# Substitutions in a minibinder against a Streptomyces TetR family protein

The target is a TetR family transcriptional regulator C-terminal domain-containing protein from Streptomyces.

Target sequence: DEVLREDLAKATLVWVQEVAALLGQVRPTAPASSLAAAAERLTALLEGLSMRWLSGGIGIRHARELMRGAIDAELAGLRQG

Starting binder: MNEFLERFEEKIPEIAEARGKVLYKAFESLGIPLEGDEEELKEFIYEFLRLLKDKVAEVLEEQEEEEEE

In silico complex, binder last:
């Protein structure tokens, strides 16, 4: 259980770092805090959509549509900022 | 596709696997009935990461074309 917790913490750290780094490719001059915030927003949305989908609140196709829209919005913001 | 995007794409299965495991366990701990399994969640996360990477690649290709012209 301790080993599992450490592995999960490492995976979570990798996730946030990788998403933020990927977003940073679009605007390399963006502040690191702005990239992290965008990564956190997408992460929170992914978690929420997953829960709503798995609990039967929305269908998987709708969840995908909402995720696509959120990604588009984050990228549009990075290109403008 | 640049080297960062290639490396990211290679990592997607590992990241999705690790994240899906954590997230599914968290959902199970809430005690609500789930209408999918861990593998389906991992696939959803995989699709998210791939979609994000693909859209970033599209933006970079657009930027490179503008700069070269």
């Amino acid at each position: 259980d301790e080993v599992l917790r450490e592995d999960l913490a490492k995976a979570t750290l990798v996730w946030v770092q990788e998403v933020a780094a990927l977003l940073g490719q679009v605007r390399p001059t963006a502040p690191a805090s702005s990239l992290a915030a965008a990564a956190e927003r997408l992460t929170a949305l992914l978690e929420g959509l997953s829960m709503r989908w798995l609990s039967g609140g929305i269908g998987i196709r709708h969840a995908r549509e909402l995720m696509r829209g959120a990604i588009d919005a984050e990228l549009a913001g990075l290109r403008q900022g | 596709m640049n080297e960062f995007l290639e490396r990211f794409e290679e990592k997607i299965p590992e990241i999705a696997e690790a994240r899906g495991k954590v997230l599914y366990k968290a959902f199970e701990s809430l005690g609500i009935p789930l209408e999918g399994d861990e593998e389906e969640l991992k696939e959803f996360i995989y699709e998210f990461l791939r979609l994000l990477k693909d859209k970033v690649a599209e933006v970079l290709e657009e930027q490179e074309e503008e700069e070269e012209e």

All structures and changes in binding described here are computed predictions, not measurements.

## F to Y at position 8, R to K at position 19, K to I at position 53

By the model, this mutant is about as likely to bind as its parent, the starting binder, which is retained. In the first helix, binder Y8 adds a hydrogen bond to the target's E18 backbone, while K19 preserves arginine's hydrogen bond to target T12 and salt bridge with target E47. In the second helix, binder I53 sits closer against target L22.

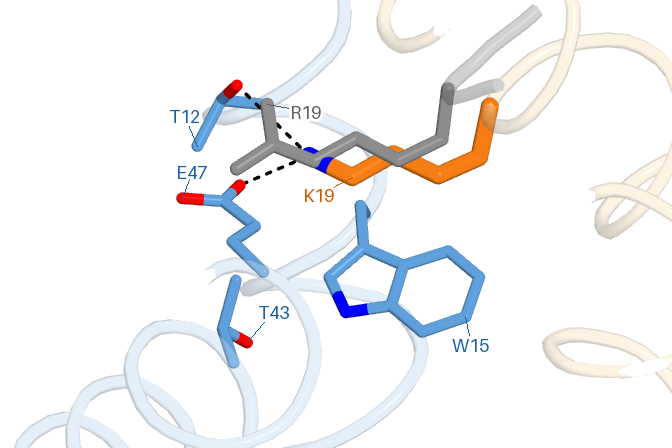
R to K at position 19 near target T12, W15 and E47, with the old side chain gray, the new orange and target residues blue. Here and below, any dashes link polar atoms that lie close in one sampled model; the text counts only contacts that most of the models share.

## G to Y at position 36

The predicted likelihood of binding is essentially unchanged, and the parent stays. This loop glycine only grazes target L54, whereas tyrosine lies against target W53 and L54. Binder F44 loses contact with target R64, possibly offsetting the added surface.

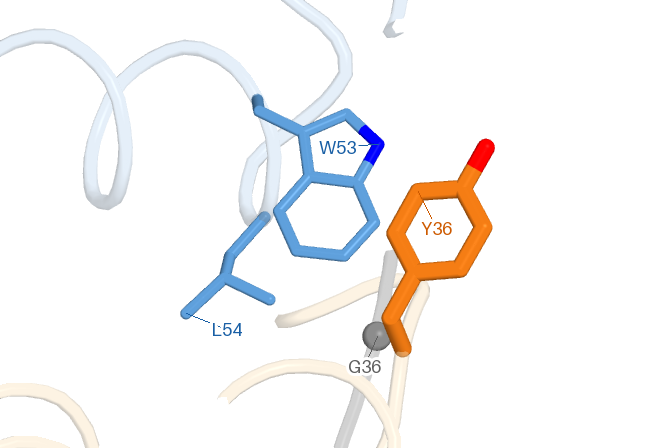
G to Y at position 36, with target W53 and L54.

## F to I at positions 4 and 8, F to H at position 48, L to D at position 52

The model makes this mutant far less likely to bind, and it is discarded. The isoleucines keep the old contacts, but the binder shifts on the target. In the second helix, binder H48 loses phenylalanine's contacts with target W15, L42, M67 and I71, and D52 puts a charge beside target M67 and I71. Polar groups on this hydrophobic surface are a plausible cause, though neither is tested alone.

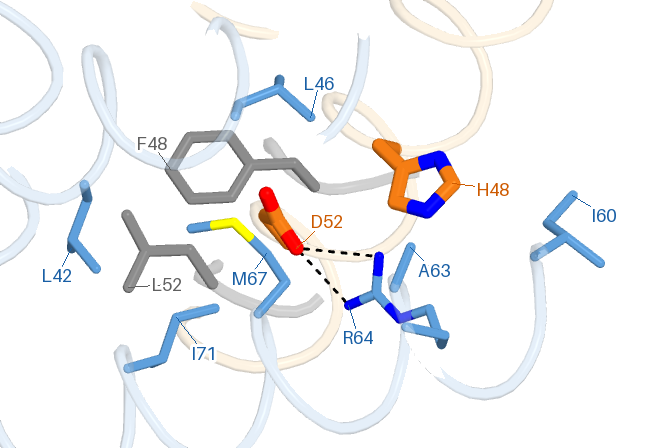
F to H at position 48 and L to D at position 52, with target L42, L46, M67 and I71.

## V to I at position 59

This mutant is more likely to bind, by the model, and becomes the parent. Late in the second helix, binder I59 keeps valine's contacts with target V26 and R79 and also reaches target L75, as binder L52 now does. The extra carbon probably fills this largely hydrophobic patch better.

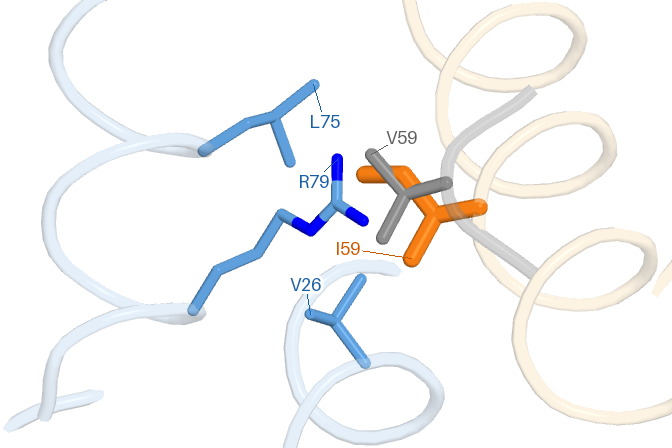
V to I at position 59, with target V26, L75 and R79.

## I to V at position 45

Binding becomes less likely in the model, so the parent is kept. In the second helix, binder V45 still meets target W15 and adds L46. Elsewhere, binder F44 gains contacts while L41 loses target W53. The local contacts do not explain the decline.

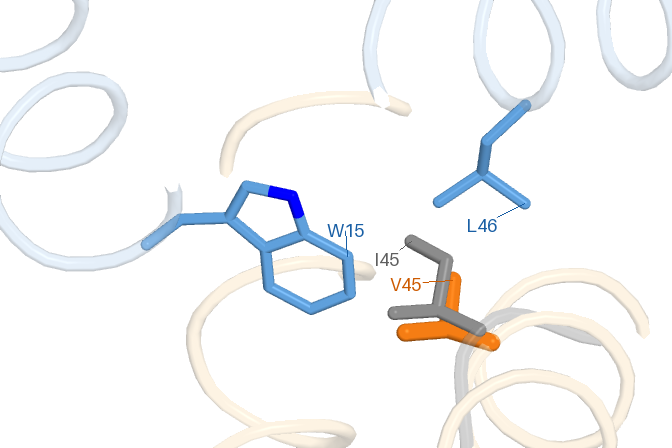
I to V at position 45, with target W15 and L46.

## V to E at position 22, E to K at position 35, L to V at position 60

The model finds this mutant about as likely to bind as the parent, which stays. Binder E22, in the first helix, gives up valine's contact with target L8, and V60 still meets target Q25. Binder K35 keeps the loop's backbone hydrogen bond to target L54, a bond that needs no particular side chain.

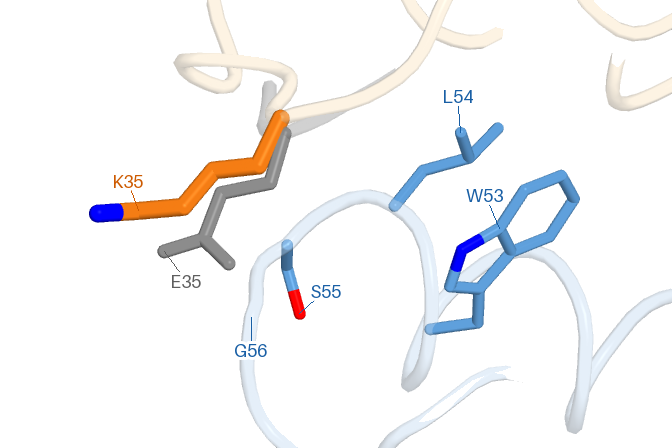
E to K at position 35, with target L54, S55 and G56.

## F to L at position 8, I to V at position 32, E to K at position 35

These substitutions leave the binder less likely to bind, by the model, and are dropped. Binder L8 loses target E18, as does nearby K11, and the shorter V32 in the loop leaves target M51. Because K35 is tolerated in the preceding mutant, the smaller hydrophobic residues are the likelier cause.

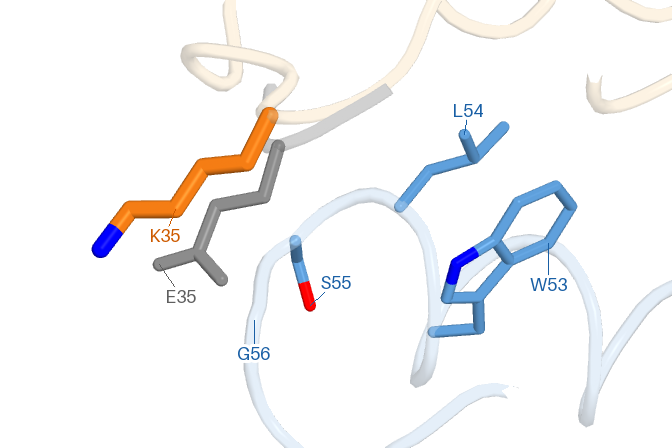
E to K at position 35, with target W53, L54 and G56.

## K to R at position 11, F to P at position 27, E to M at position 35

Binding is far less likely by the model, and the parent stands. Binder R11 keeps the salt bridge with target E18, and M35 keeps the backbone bond. Binder P27 retains target M51 but loses the ring's contacts with target S50 and L54. Proline may also distort the first helix, making it the main suspect.

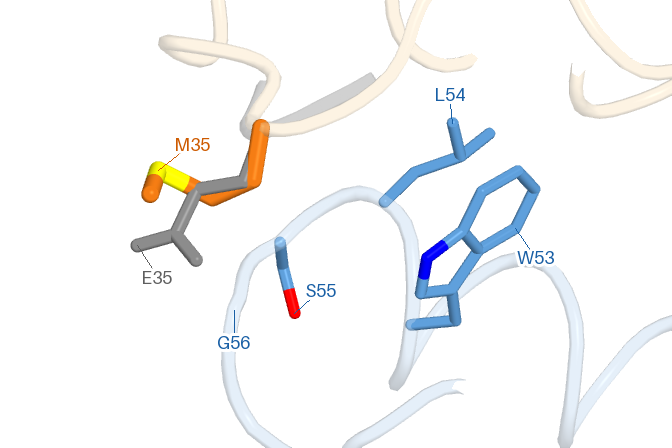
E to M at position 35, with target L54 and G56.

## L to R at position 34, F to T at position 44, E to D at position 62

This mutant is rejected as far less likely to bind, by the model. In the second helix, binder F44 nestles among target L46, W53, I60, A63 and R64, whereas threonine offers only a hydrogen bond to R64. Binder R34 largely withdraws from target L54, and the shorter D62 loses the salt bridge with target R79. The lost hydrophobic burial probably matters most.

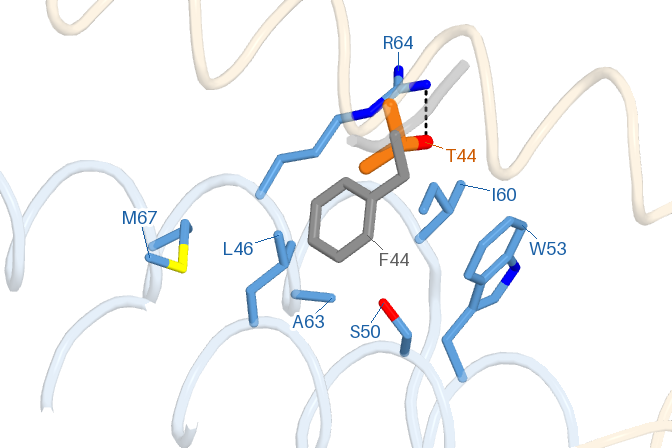
F to T at position 44, with target L46, W53, I60, A63 and R64.

## K to R at position 25, F to E at position 27, F to I at position 48

The model rates this combination less likely to bind, and it is set aside. Binder R25 reaches target L4, and E27 hydrogen-bonds to target S50 but loses L54. Binder I48 keeps only target M67 from the broad pocket that phenylalanine spans. The new contacts apparently cannot make up for the missing rings.

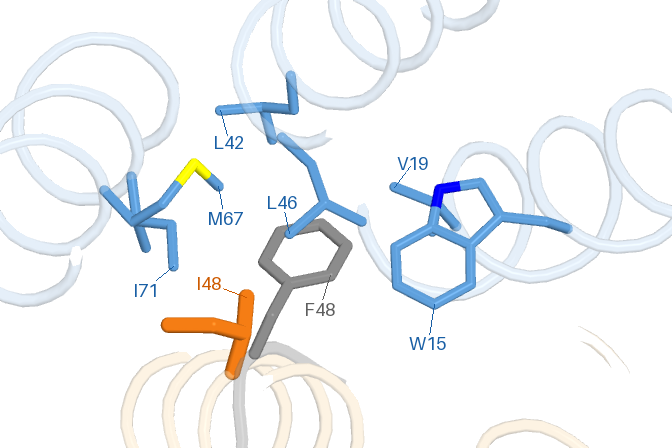
F to I at position 48, with target W15, V19, L42, L46, M67 and I71.

## L to Y at position 30, E to K at position 47, E to L at position 62

The modelled likelihood of binding hardly moves, and the parent remains. Binder Y30 meets target M51 as leucine does. Binder K47 replaces the salt bridge to target R64 with a like-charge pairing, and L62 abandons the bridge to target R79. Both bridges therefore seem dispensable here, perhaps because water competes for these charges.

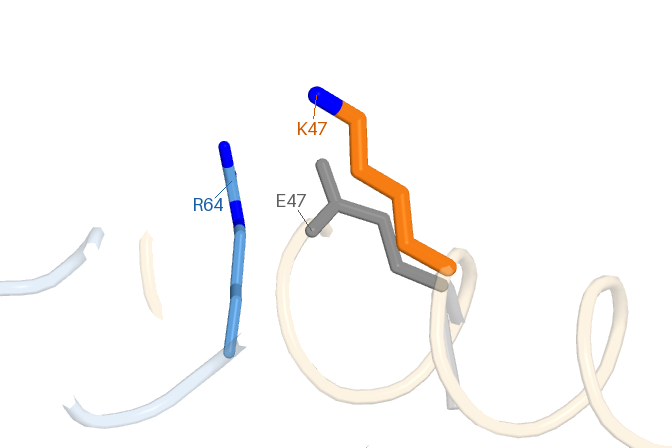
E to K at position 47, with target R64.

## I to M at position 15, R to A at position 19, E to H at position 35

By the model, this mutant is about level with the parent and is not adopted. Binder M15 preserves contact with target W15 and E18. Binder A19 still touches target W15 but forfeits the polar bonds to target T12 and E47. Binder H35 keeps the backbone bond and adds contact with target S55, which may compensate.

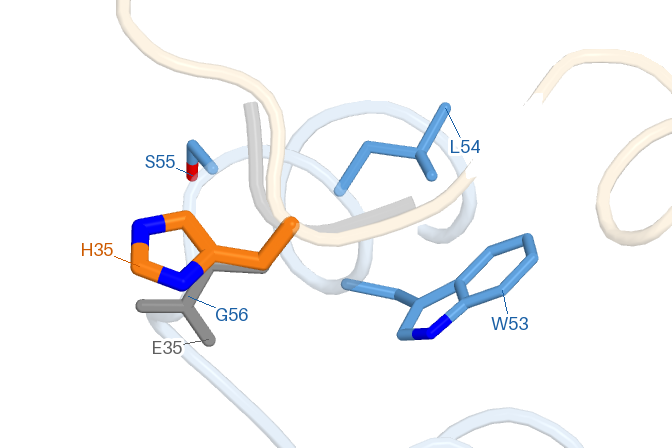
E to H at position 35, with target L54, S55 and G56.

## V to I at position 22, G to I at position 36, E to Q at position 62

The model judges this mutant less likely to bind, so the parent is retained. Binder I22 keeps target L8, and I36 gains target W53 and L54, while binder L41 loses W53. Binder Q62 breaks the salt bridge with target R79, but that loss is tolerated in the L62 mutant. The contacts give no clear explanation.

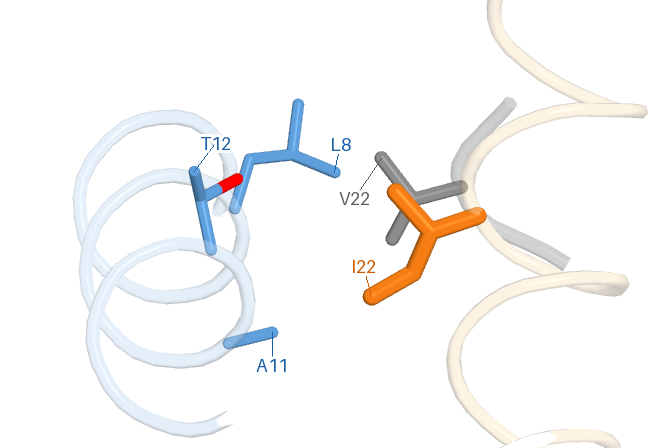
V to I at position 22, with target L8, A11 and T12.

## V to I at position 22, G to Y at position 36, I to V at position 45, R to K at position 50

Together these make the binder more likely to bind, by the model, and the mutant becomes the parent. Binder I22 extends from target L8 to D7, Y36 covers target W53 and L54, and V45 adds target L46. Position 50 has no stable target contact with either residue. Since Y36 alone is neutral and V45 alone unfavorable in prediction, the gain may depend on the combination.

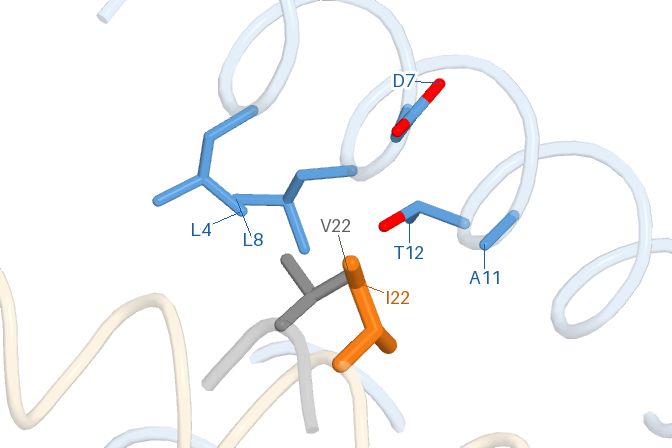
V to I at position 22, with target D7 and L8.

## I to D at position 22, Y to H at position 24, Q to N at position 63

The result is far less likely to bind, by the model, and is discarded. Binder D22 loses target D7 and L8, H24 loses target L54, and N63 gives up a marginal contact with target V26. An earlier mutant tolerates E22, so an acid there is not a sufficient explanation. Aspartate's poorer fit to a helix and the loss of Y24 may both contribute.

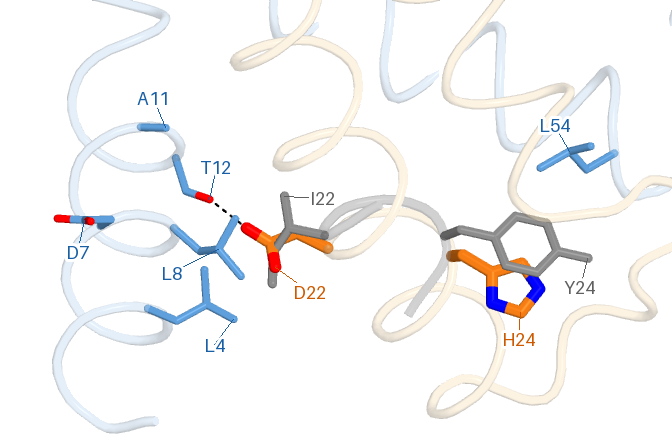
I to D at position 22 and Y to H at position 24, with target D7, L8 and L54.

## K to F at position 53, L to V at position 60, E to A at position 67

The model finds this mutant more likely to bind, and it replaces the parent. Binder F53 sets a nonpolar ring against target L22 in place of lysine. Binder V60 keeps target Q25, position 67 stays off the target, and binder Q63 regains a hydrogen bond to the target's V26 backbone. The ring plausibly suits L22, but its effect is not isolated.

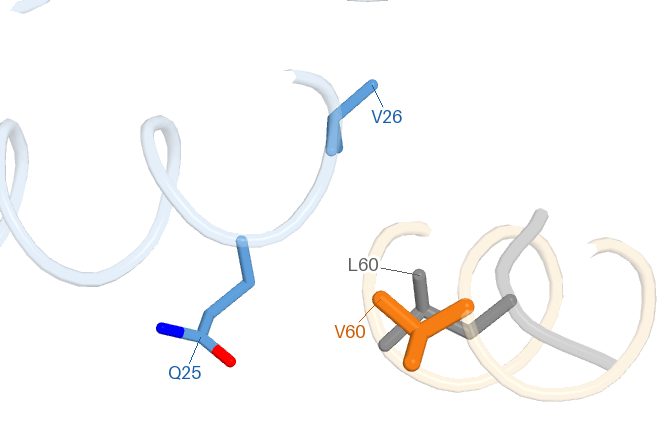
L to V at position 60, with target Q25 and V26.

## The final design

This last mutant is the best overall and, by the model, far more likely to bind than the starting binder, with a confidently predicted interface. It carries I22, Y36, V45, K50, F53, I59, V60 and A67.

Final binder: MNEFLERFEEKIPEIAEARGKILYKAFESLGIPLEYDEEELKEFVYEFLKLLFDKVAEIVEEQEEEAEE

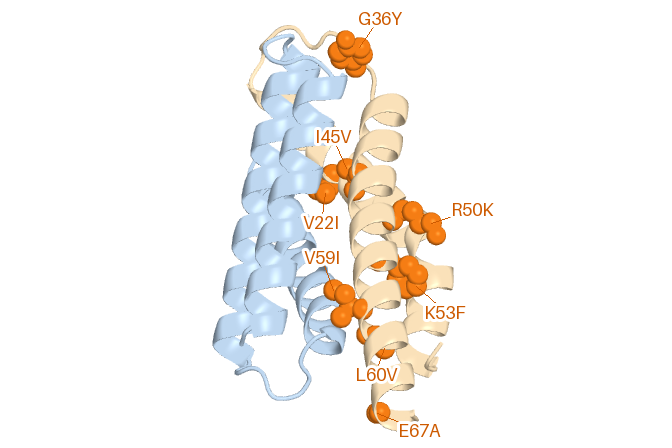
The final complex, with the target pale blue, the binder pale orange and side chains that differ from the start as orange spheres.

## What the predictions favor

The predictions favor a broad hydrophobic interface built around aromatic residues. Binder F44 sits among target L46, W53 and I60, F48 spans target W15, L42, M67 and I71, and F27 and Y24 cover target L54. Every mutant that replaces one of these rings fares worse, although always alongside other substitutions.

Nonpolar side chains also appear to suit the surrounding sites: binder L52 and F53 at target L22, and I22 at target L8. The only substitution predicted to help on its own is V to I at position 59, which reaches target L75.

Binder position 35 bonds through its backbone and accepts varied side chains, and the salt bridges from binder positions 19, 47 and 62 appear expendable. The predictions argue against smaller or polar replacements for the central rings, proline in the first helix, and charge on the hydrophobic surface facing binder position 52.